A methionine near the C-terminus of the target, a DUF4406 domain-containing protein from Bacillota, lies where both chains of this antibody Fv meet it.

Target sequence: MKVYLAGKITGDPNYREKFAAAVKKLEERAGVTVISPAVTPEGLKKADYMRICFAMLESADAAVFLPDWEDSPGAQLEKHWCEYVGKKMVFLMEGAE

Starting design: VH: EVQLVQSGAEVKKPGSSVKVSCKASGYTFTDYAMHWVRQAPGQGLEWIGEINPVFEIAKYNQKFKDRATLTVDKSTSTAYMELSSLRSEDTAVYYCARLLVGYDYHVLDVWGQGTLVTVSS VL: DIQMTQSPSSVSASVGDRVTITCKASQSVGGRLAWYQQKPGKSPKLLIYKGNNRASGVPSRFSDSGSGTDFTLTISSLQPEDFATYFCQQSRHGPFTFGGGTKVEIK

Predicted structure:
Amino acid sequence: MKVYLAGKITGDPNYREKFAAAVKKLEERAGVTVISPAVTPEGLKKADYMRICFAMLESADAAVFLPDWEDSPGAQLEKHWCEYVGKKMVFLMEGAE
Amino acid sequence: EVQLVQSGAEVKKPGSSVKVSCKASGYTFTDYAMHWVRQAPGQGLEWIGEINPVFEIAKYNQKFKDRATLTVDKSTSTAYMELSSLRSEDTAVYYCARLLVGYDYHVLDVWGQGTLVTVSS
Amino acid sequence: DIQMTQSPSSVSASVGDRVTITCKASQSVGGRLAWYQQKPGKSPKLLIYKGNNRASGVPSRFSDSGSGTDFTLTISSLQPEDFATYFCQQSRHGPFTFGGGTKVEIK
């Protein structure tokens, strides 16, 4: 099962650690492969970044949204796309154990 | 029609455990997270936790973290909440509820009928 | 945890009255607030959320307003079927938290 991880990158100085922690937690499950946008080169224009991230998203079976996705215009676009095409979505909760 | 049907009322002794079931029908079980909320007699609503049925990853209110266990059985579209080390203050109606996530809202749009758990000696 | 302070705790009103219930969050929840109706012996029912998004079958006399920390639920003309307890709930930060409830009773 392939999953795309959506969340805030732009404006988060710790995004690499945040995404890496989420990848580790998800991949604890057998048969799960995480496609992370955090591997994308820094310094891309928004449109170039979104083209790459949409290709990653479309390659996945489901999208997993980090708790901060609502603060990210790119993640909001990905959420809307998933709704439109019927891609399965999972939302992670902030602050609970 | 979308329905959440819970298991029947239970009477338990202090120190024991209870496991409440919540069977979903009328929708794709794996498309929605399941939440658990309780209501003590004459009291308000208290969130216990959530479980996503895709990864079976649960998140808990810190108050319940050490005693609550949320699970799912995808083959029967059933969610479970187990609460251990029961005390008299755990006497409550326990609800399952489905989380609907829209572009800018998270709401519990469908609720089970509730399961009364009574803890008494 | 975000504390949700709901007022009044109860209101006694007549059919046709305008009823206003307020909910205050201890910190901003943005627009992530929902209202639930609960009748005696029944489970809560989603009523209205995010600026007049009414759940299926909820009549237009129910409206909500507010953002951030201060929210209101208004019943413009109270009907006999509206006598119930109403709860607000924030979904911005875990754990999800509810207001203490407002019981609407017939006068």
């Amino acid at each position: 099962m392939k999953v795309y991880l959506a969340g805030k990158i732009t404006g988060d100085p710790n995004y690499r650690e945040k995404f890496a922690a989420a990848v580790k937690k998800l991949e604890e499950r057998a048969g799960v492969t995480v496609i992370s946008p955090a591997v994308t080169p820094e310094g891309l224009k928004k449109a170039d970044y979104m083209r790459i991230c949409f290709a990653m998203l479309e390659s996945a079976d489901a999208a997993v949204f980090l708790p901060d996705w609502e603060d990210s215009p790119g993640a909001q676009l990905e959420k809307h796309w998933c709704e439109y095409v019927g891609k399965k979505m999972v939302f992670l909760m902030e602050g609970a154990e | 029609e979308v329905q959440l049907v819970q298991s029947g009322a239970e009477v338990k002794k202090p120190g024991s455990s209870v496991k409440v079931s919540c069977k979903a029908s009328g929708y794709t079980f794996t498309d929605y997270a399941m939440h658990w909320v309780r209501q003590a007699p004459g009291q308000g609503l208290e969130w216990i936790g959530e479980i996503n049925p895709v990864f079976e990853i649960a998140k808990y209110n810190q108050k319940f973290k050490d005693r609550a266990t949320l699970t799912v059985d995808k083959s029967t579209s059933t969610a479970y909440m187990e609460l251990s080390s029961l005390r008299s203050e755990d006497t409550a109606v326990y609800y399952c509820a489905r989380l609907l996530v829209g572009y800018d809202y998270h709401v519990l749009d469908v609720w089970g009928q509730g399961t009364l758990v009574t803890v008494s000696s | 945890d975000i504390q949700m302070t709901q007022s009044p705790s109860s209101v006694s009103a007549s059919v046709g009255d305008r009823v206003t219930i307020t909910c205050k969050a201890s910190q901003s929840v943005g627009g992530r607030l929902a209202w639930y109706q609960q009748k005696p012996g029944k489970s809560p029912k989603l009523l209205i959320y995010k600026g007049n998004n009414r759940a299926s079958g909820v009549p237009s006399r129910f409206s909500d307003s507010g953002s951030g920390t201060d929210f209101t639920l208004t019943i413009s003309s109270l009907q006999p079927e509206d006598f119930a307890t109403y709860f607000c709930q924030q979904s911005r930060h875990g754990p999800f938290t509810f207001g203490g409830g407002t019981k609407v009773e017939i006068k």

All structures and binding effects here are computational estimates that experiments would have to confirm. Numbering is sequential along each chain; antibody residues carry VH or VL, and all others belong to the target.

At the start, that methionine, M93, rests against VH W47, VH E50 and VL F96. VH F55 sits among V3, L26, V64 and V90, while salt bridges join VH D31 to K88, VH K65 to E97 and VL R32 to E70.

## Variant 1: Both CDR3 loops

VH H106->Y + VL G94->P is predicted to boost binding greatly and becomes the current lead. The histidine only grazes E70, whereas the tyrosine hydrogen-bonds to W69. Proline, which has no backbone NH, trades the glycine's backbone hydrogen bond with E94 for packing against M93 and E94. VH A58 also gains a backbone bond with E97. Either substitution could account for the gain.

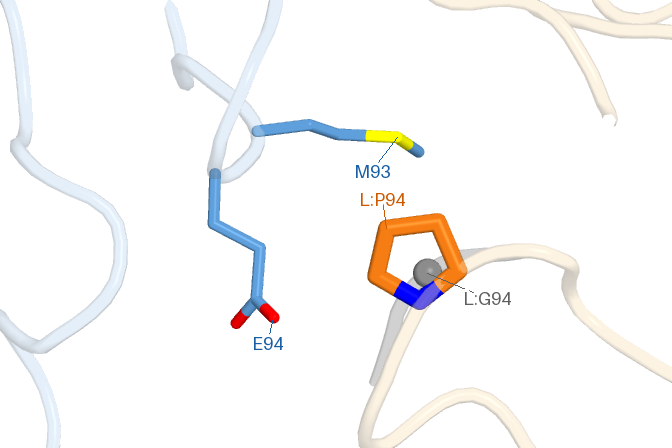
VL G94->P beside M93 and E94, with the old residue gray, the new one orange and target residues blue. Dashes in these pictures mark polar contacts in a single prediction; the text goes by what most predictions agree on, which may be fewer bonds.

## Variant 2: Methionine and leucine

VH N52->M + VH Y106->L comes out far behind the current lead in the prediction. In the lead, the asparagine lies against V90 and the tyrosine bonds to W69, which a leucine side chain cannot do. The variant has no reliably modelled placement, so its own contacts are unknown.

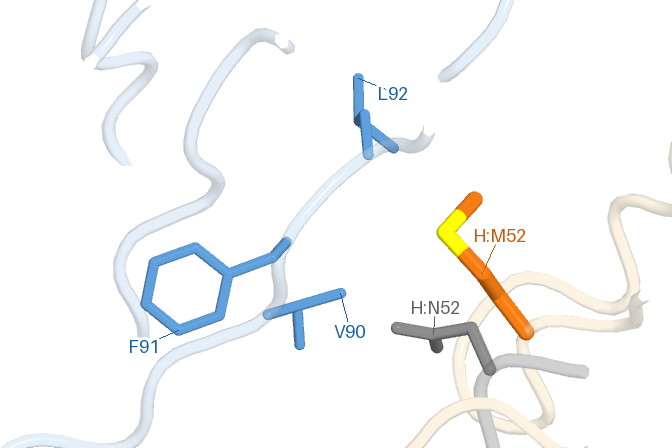
VH N52->M with V90, F91 and L92.

## Variant 3: Smaller side chains in CDR-H2

VH F55->L + VH I57->V is expected to hurt binding. The phenylalanine reaches V3, L26, R29, V32, V64 and V90, but leucine meets only M1 and V90. Valine keeps the isoleucine's contact with R29 and loses K25, A96 and E97. Hydrophobic character alone seems insufficient without the size to fill this surface.

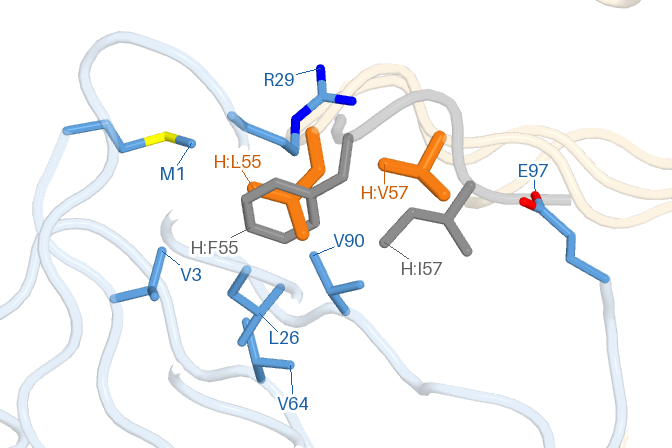
VH F55->L + VH I57->V among M1, V3, L26, R29, V64, V90 and E97.

## Variant 4: Polar residues in CDR-H2

VH I57->N + VH K59->R is predicted to diminish binding sharply. In the current lead, the isoleucine spans from K25 and R29 to the target's tail, and the lysine lies along M93, G95 and A96. Disturbing that packing may be the cause, but the modelled complex is too uncertain to tell.

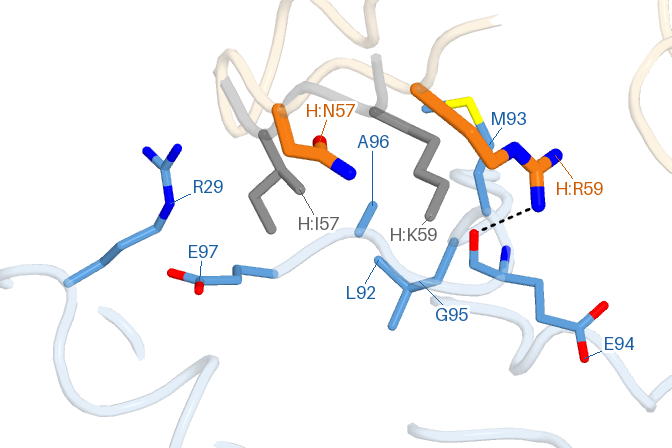
VH I57->N + VH K59->R with R29 and the stretch from L92 to E97.

## Variant 5: Longer side chains in CDR-H1

The prediction puts VH T30->Q + VH D31->E behind the current lead. The threonine's hydrogen bond and the aspartate's salt bridge to K88 both disappear, leaving glutamine brushing K88 and glutamate brushing M89. Since the charge is conserved, reach and geometry probably matter here.

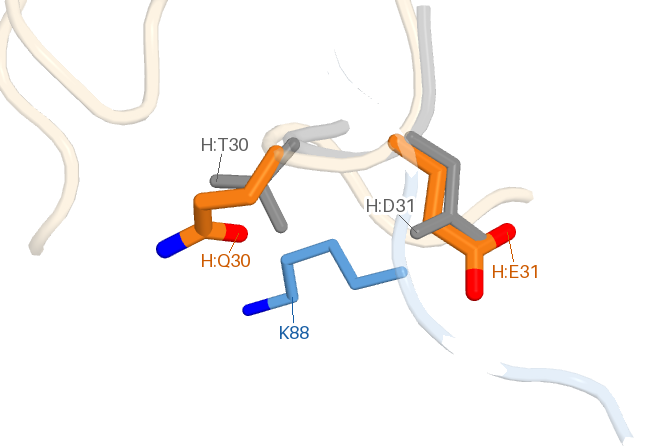
VH T30->Q + VH D31->E beside K88.

## Variant 6: A ring and an amide

VH A58->Y + VH D104->N is expected to help binding, and both substitutions join the current lead. Tyrosine keeps the alanine's backbone bond with E97 and adds packing against that residue. The aspartate sits close to the equally negative E70, while the neutral asparagine makes a hydrogen bond to it involving backbone. Added packing and relief of repulsion are both plausible contributors.

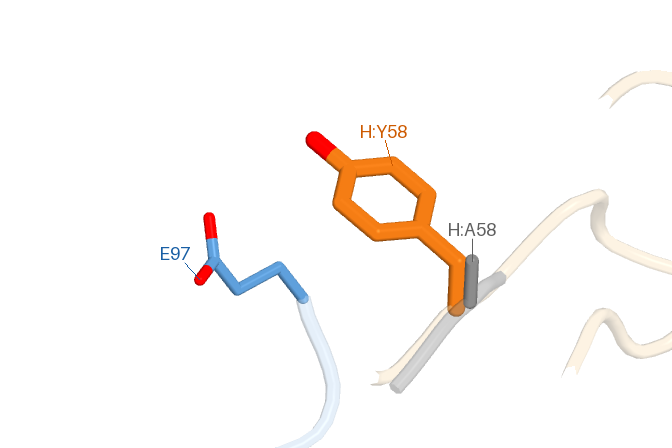
VH A58->Y beside E97.

## Variant 7: Aromatics in CDR-H2

With VH N52->F + VH Y58->H, predicted binding diminishes greatly. Phenylalanine packs against V90 and F91, where the asparagine only skims V90, but VH V54 loses V90 and VH F55 loses L26. Histidine retains the backbone bond with E97 without the tyrosine's packing. The new phenyl ring may gain its contacts at its neighbors' expense.

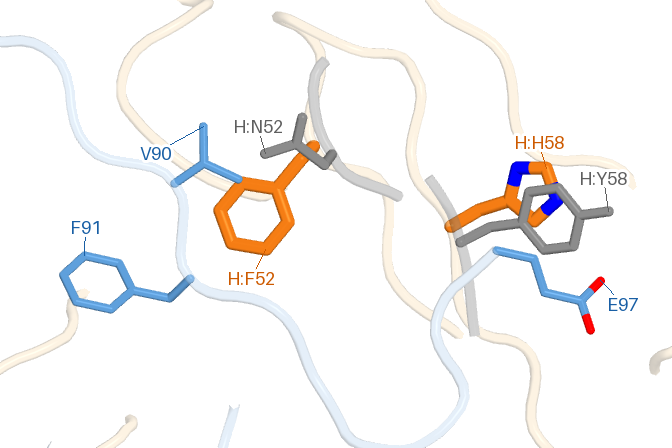
VH N52->F + VH Y58->H with V90, F91 and E97.

## Variant 8: CDR-H1 and CDR-L3

VH T30->Q + VL P94->Y is expected to hurt binding badly. Glutamine touches K88 but lacks the threonine's hydrogen bond. Where proline packs against M93 and E94, tyrosine covers M93, G95 and A96 and bonds to the E94 backbone. However, VH W47 and VH E50 both lose M93, suggesting that the ring disturbs the fit around the methionine.

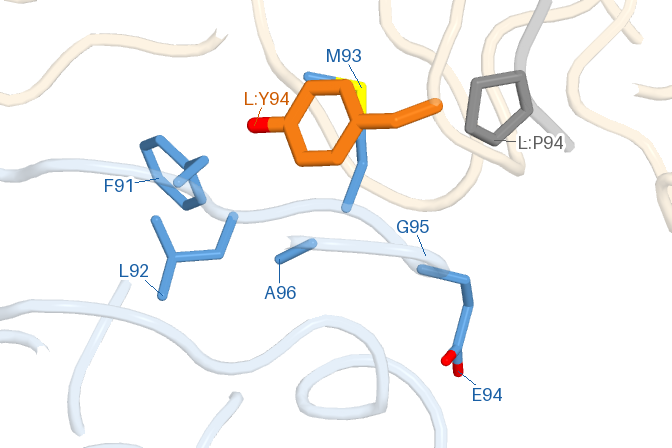
VL P94->Y along the target segment from F91 to A96.

## Variant 9: Acidic positions in VH

VH D31->K + VH E56->D falls far behind in the prediction. Lysine gives up the salt bridge to K88 for faint contact with G86 and M89, and VH T30 loses its bond to K88 too. VH D56 gains a backbone hydrogen bond with R29, which the glutamate hardly reaches, while VH F55 loses its own. Reversing the charge beside the positive K88 is the likelier culprit, though it is not tested alone.

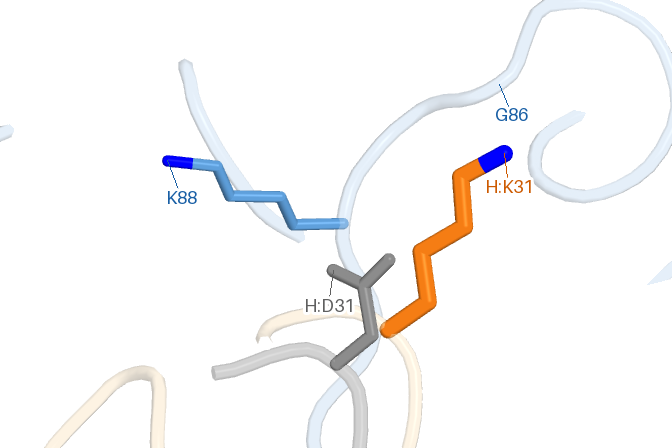
VH D31->K with G86 and K88.

## Variant 10: Along the target's tail

VH K59->L + VL P94->N comes out about level in the prediction, so the current lead stays. Leucine covers M93, G95 and A96 just as lysine does, suggesting that the lysine serves mainly through its hydrocarbon stem. Asparagine gives up the proline's packing and only grazes E94, and VL H93 loses its bond to E94. The contacts do not explain why these losses cost so little.

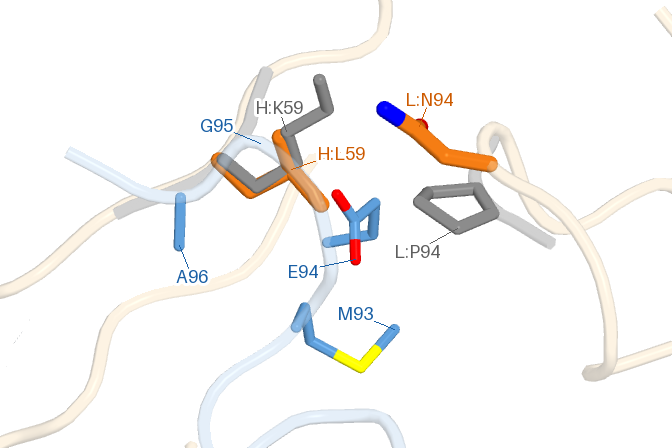
VH K59->L + VL P94->N with M93, E94, G95 and A96.

## Variant 11: Around E70 and E94

VH N104->G + VL R32->H + VL R92->K is predicted to boost binding, and all three carry into the current lead. Glycine preserves the backbone hydrogen bond to E70, and histidine replaces the arginine's salt bridge to E70 with a hydrogen bond. VL K92, like the arginine before it, scarcely meets E94. Meanwhile VH Y103 gains packing against W69 and K79 and a bond to the H80 backbone. Glycine's flexibility may let CDR-H3 settle against the helix, although no variant isolates that effect.

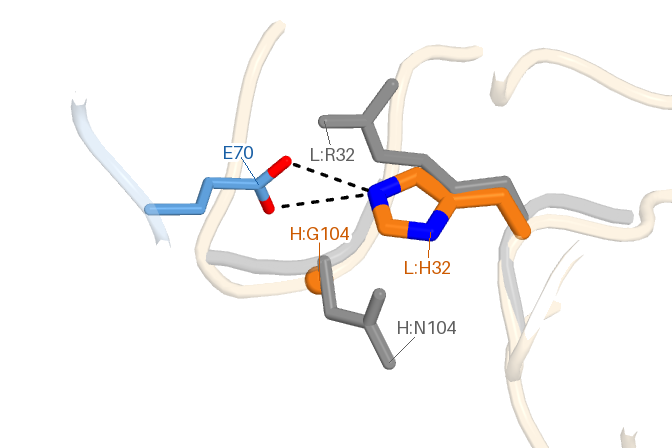
VH N104->G + VL R32->H beside E70.

## Variant 12: Branched residues and an arginine

VH N52->V + VH V54->I + VH Y106->R comes out behind in the prediction. Valine makes looser contact with V90 than the asparagine does, while isoleucine adds K88 to the existing contacts with M1 and V90. Arginine loses the tyrosine's bond to W69 and merely brushes P67, and VH Y103 parts from E83. A looser CDR-H3 may outweigh the extra packing.

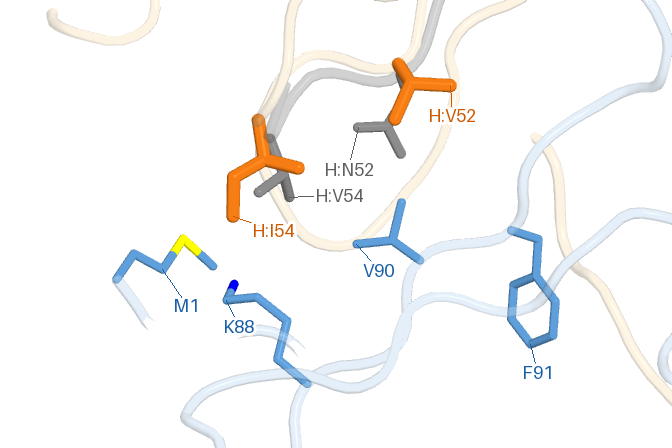
VH N52->V + VH V54->I with M1, K88, V90 and F91.

## Variant 13: Small polar residues

A large drop in binding is predicted for VH T30->D + VH V101->S. Despite its complementary charge, aspartate hardly engages K88, and the threonine's hydrogen bond is gone. The valine lies against W69 and F91, whereas serine finds no lasting contact, and VH Y103 also loses W69. Those aromatic rings probably favor a nonpolar neighbor.

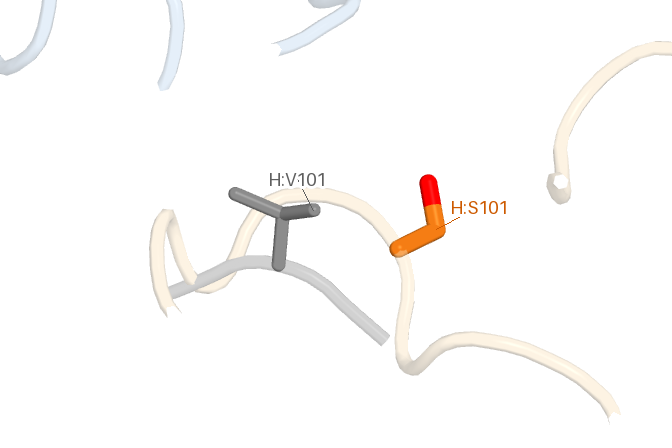
VH V101->S, with the old binder laid onto the new pose and no target residue near enough to draw.

## Variant 14: Tryptophans and a lysine

VH T28->W + VH N52->W + VH Y106->K is expected to hurt binding. VH W28 makes no stable contact, where threonine just grazes K88. VH W52 keeps V90 and adds packing and a backbone bond with F91, but VH V54, VH F55 and VH I57 lose V90, L26 and R29 respectively, much as in variant 7. Lysine exchanges the bond to W69 for glancing contacts from F91 to M93. Crowding in CDR-H2 and that lost bond may both contribute.

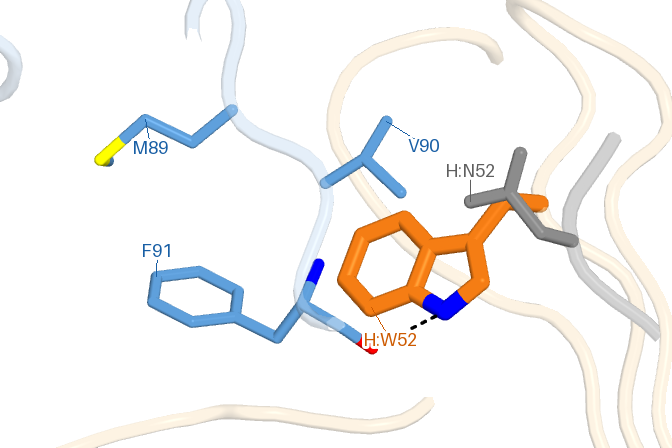
VH N52->W with M89, V90 and F91.

## Variant 15: CDR-H3 and CDR-L3

VH Y105->R + VL P94->I lands far behind the current lead in the prediction. Arginine, like the tyrosine, only skims E70. Isoleucine keeps M93, reaches G95 and replaces the proline's packing against E94 with a backbone bond. Elsewhere VH W47 loses M93, VH F55 loses L26 and VH I57 loses R29. That hints at a shifted fit, as the local contacts do not explain so large a drop.

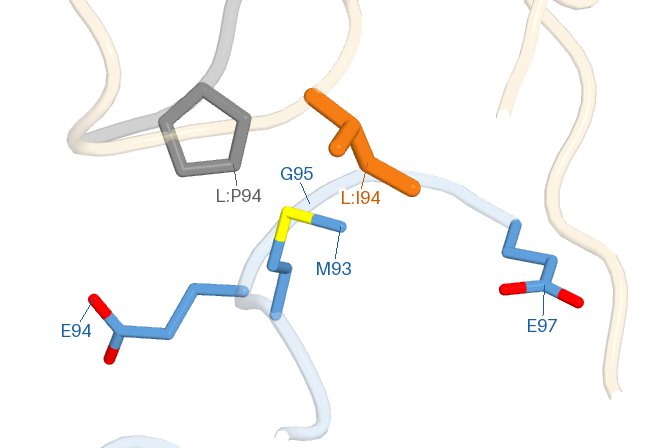
VL P94->I with M93, E94, G95 and E97.

## Variant 16: CDR-H2 and CDR-H3

VH V54->I + VH K59->Y + VH Y103->R is predicted to diminish binding. Isoleucine again adds K88, and VH Y59 covers the same tail residues as the lysine. The clearest change is at VH Y103, which packs against W69, Q76, K79 and E83 and bonds to H80 and E83, whereas arginine engages only Q76. Losing that broad contact with the helix is a likely cause.

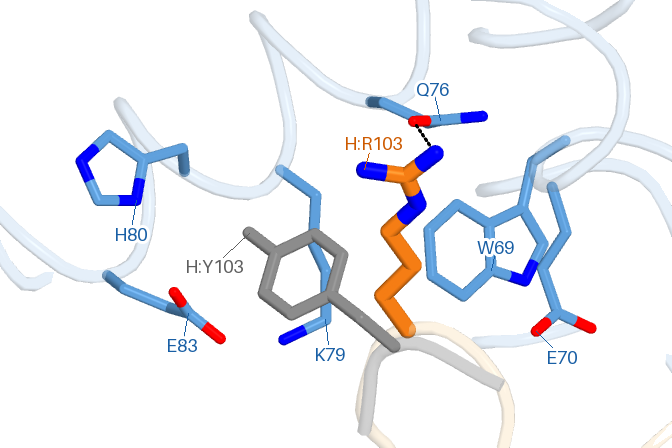
VH Y103->R with W69, E70, Q76, K79, H80 and E83.

## Variant 17: Bulkier residues in VH

VH N52->L + VH I57->Y + VH V101->W is expected to hurt binding severely. In the current lead, the asparagine meets V90, the isoleucine lies between R29 and the tail, and the valine touches W69 and F91. Added bulk may overfill these sites, but no dependable pose emerges to show it.

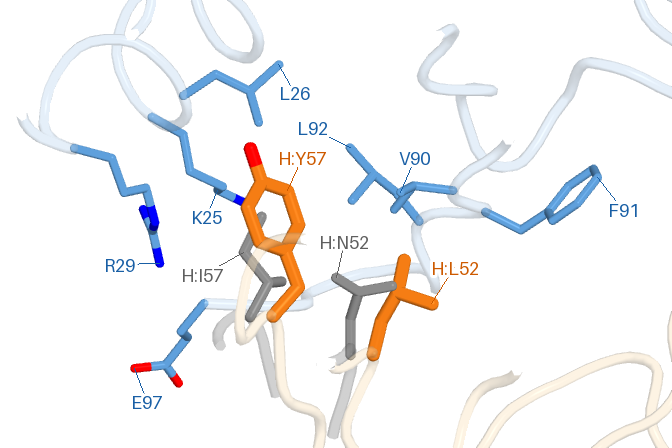
VH N52->L + VH I57->Y, with the variant laid onto the earlier design's pose, near R29, V90, F91, L92 and E97.

## What the target wants

Variant 11 is the best design overall and comes out far ahead of the start in the prediction. It carries VH A58->Y + VH D104->G + VH H106->Y + VL R32->H + VL R92->K + VL G94->P, and its interface is modelled with confidence.

Final design: VH: EVQLVQSGAEVKKPGSSVKVSCKASGYTFTDYAMHWVRQAPGQGLEWIGEINPVFEIYKYNQKFKDRATLTVDKSTSTAYMELSSLRSEDTAVYYCARLLVGYGYYVLDVWGQGTLVTVSS VL: DIQMTQSPSSVSASVGDRVTITCKASQSVGGHLAWYQQKPGKSPKLLIYKGNNRASGVPSRFSDSGSGTDFTLTISSLQPEDFATYFCQQSKHPPFTFGGGTKVEIK

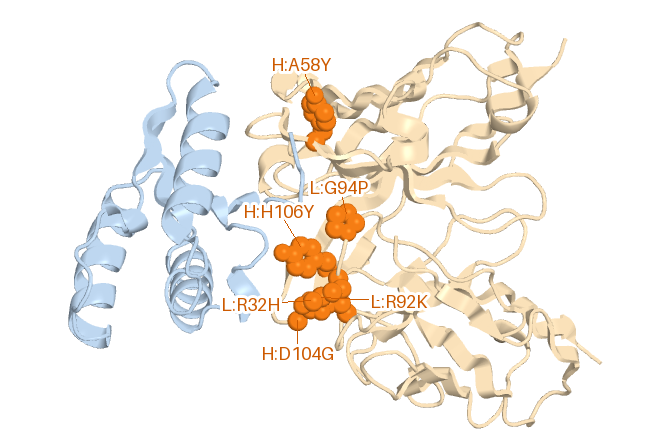
The whole final complex, with the target pale blue, the binder pale orange and side chains that differ from the start as orange spheres.

Because substitutions come in groups, preferences at single positions remain inferences. The predictions favor well-fitted hydrophobic residues: an aromatic VH F55 among V3, L26, V64 and V90, VH I57 between R29 and the tail, and a compact VH V101 against W69 and F91. They favor tyrosines at VH 103 along the helix, VH 106 beside W69 and VH 58 beside E97. M93 is best left enclosed by VH W47, VH E50, VL P94 and VL F96, while VH 59 appears to accept leucine as well as lysine.

Among polar contacts, the predictions favor the short VH T30 and acidic VH D31 at K88, and an uncharged VH 104 near E70, where a hydrogen bond from VL H32 appears sufficient. They disfavor longer or positive side chains facing K88 from CDR-H1, and basic residues in place of the CDR-H3 tyrosines. They also argue against hydrophobic or bulky replacements for VH N52 and large residues at VL 94, where new local contacts repeatedly coincide with losses elsewhere in the interface.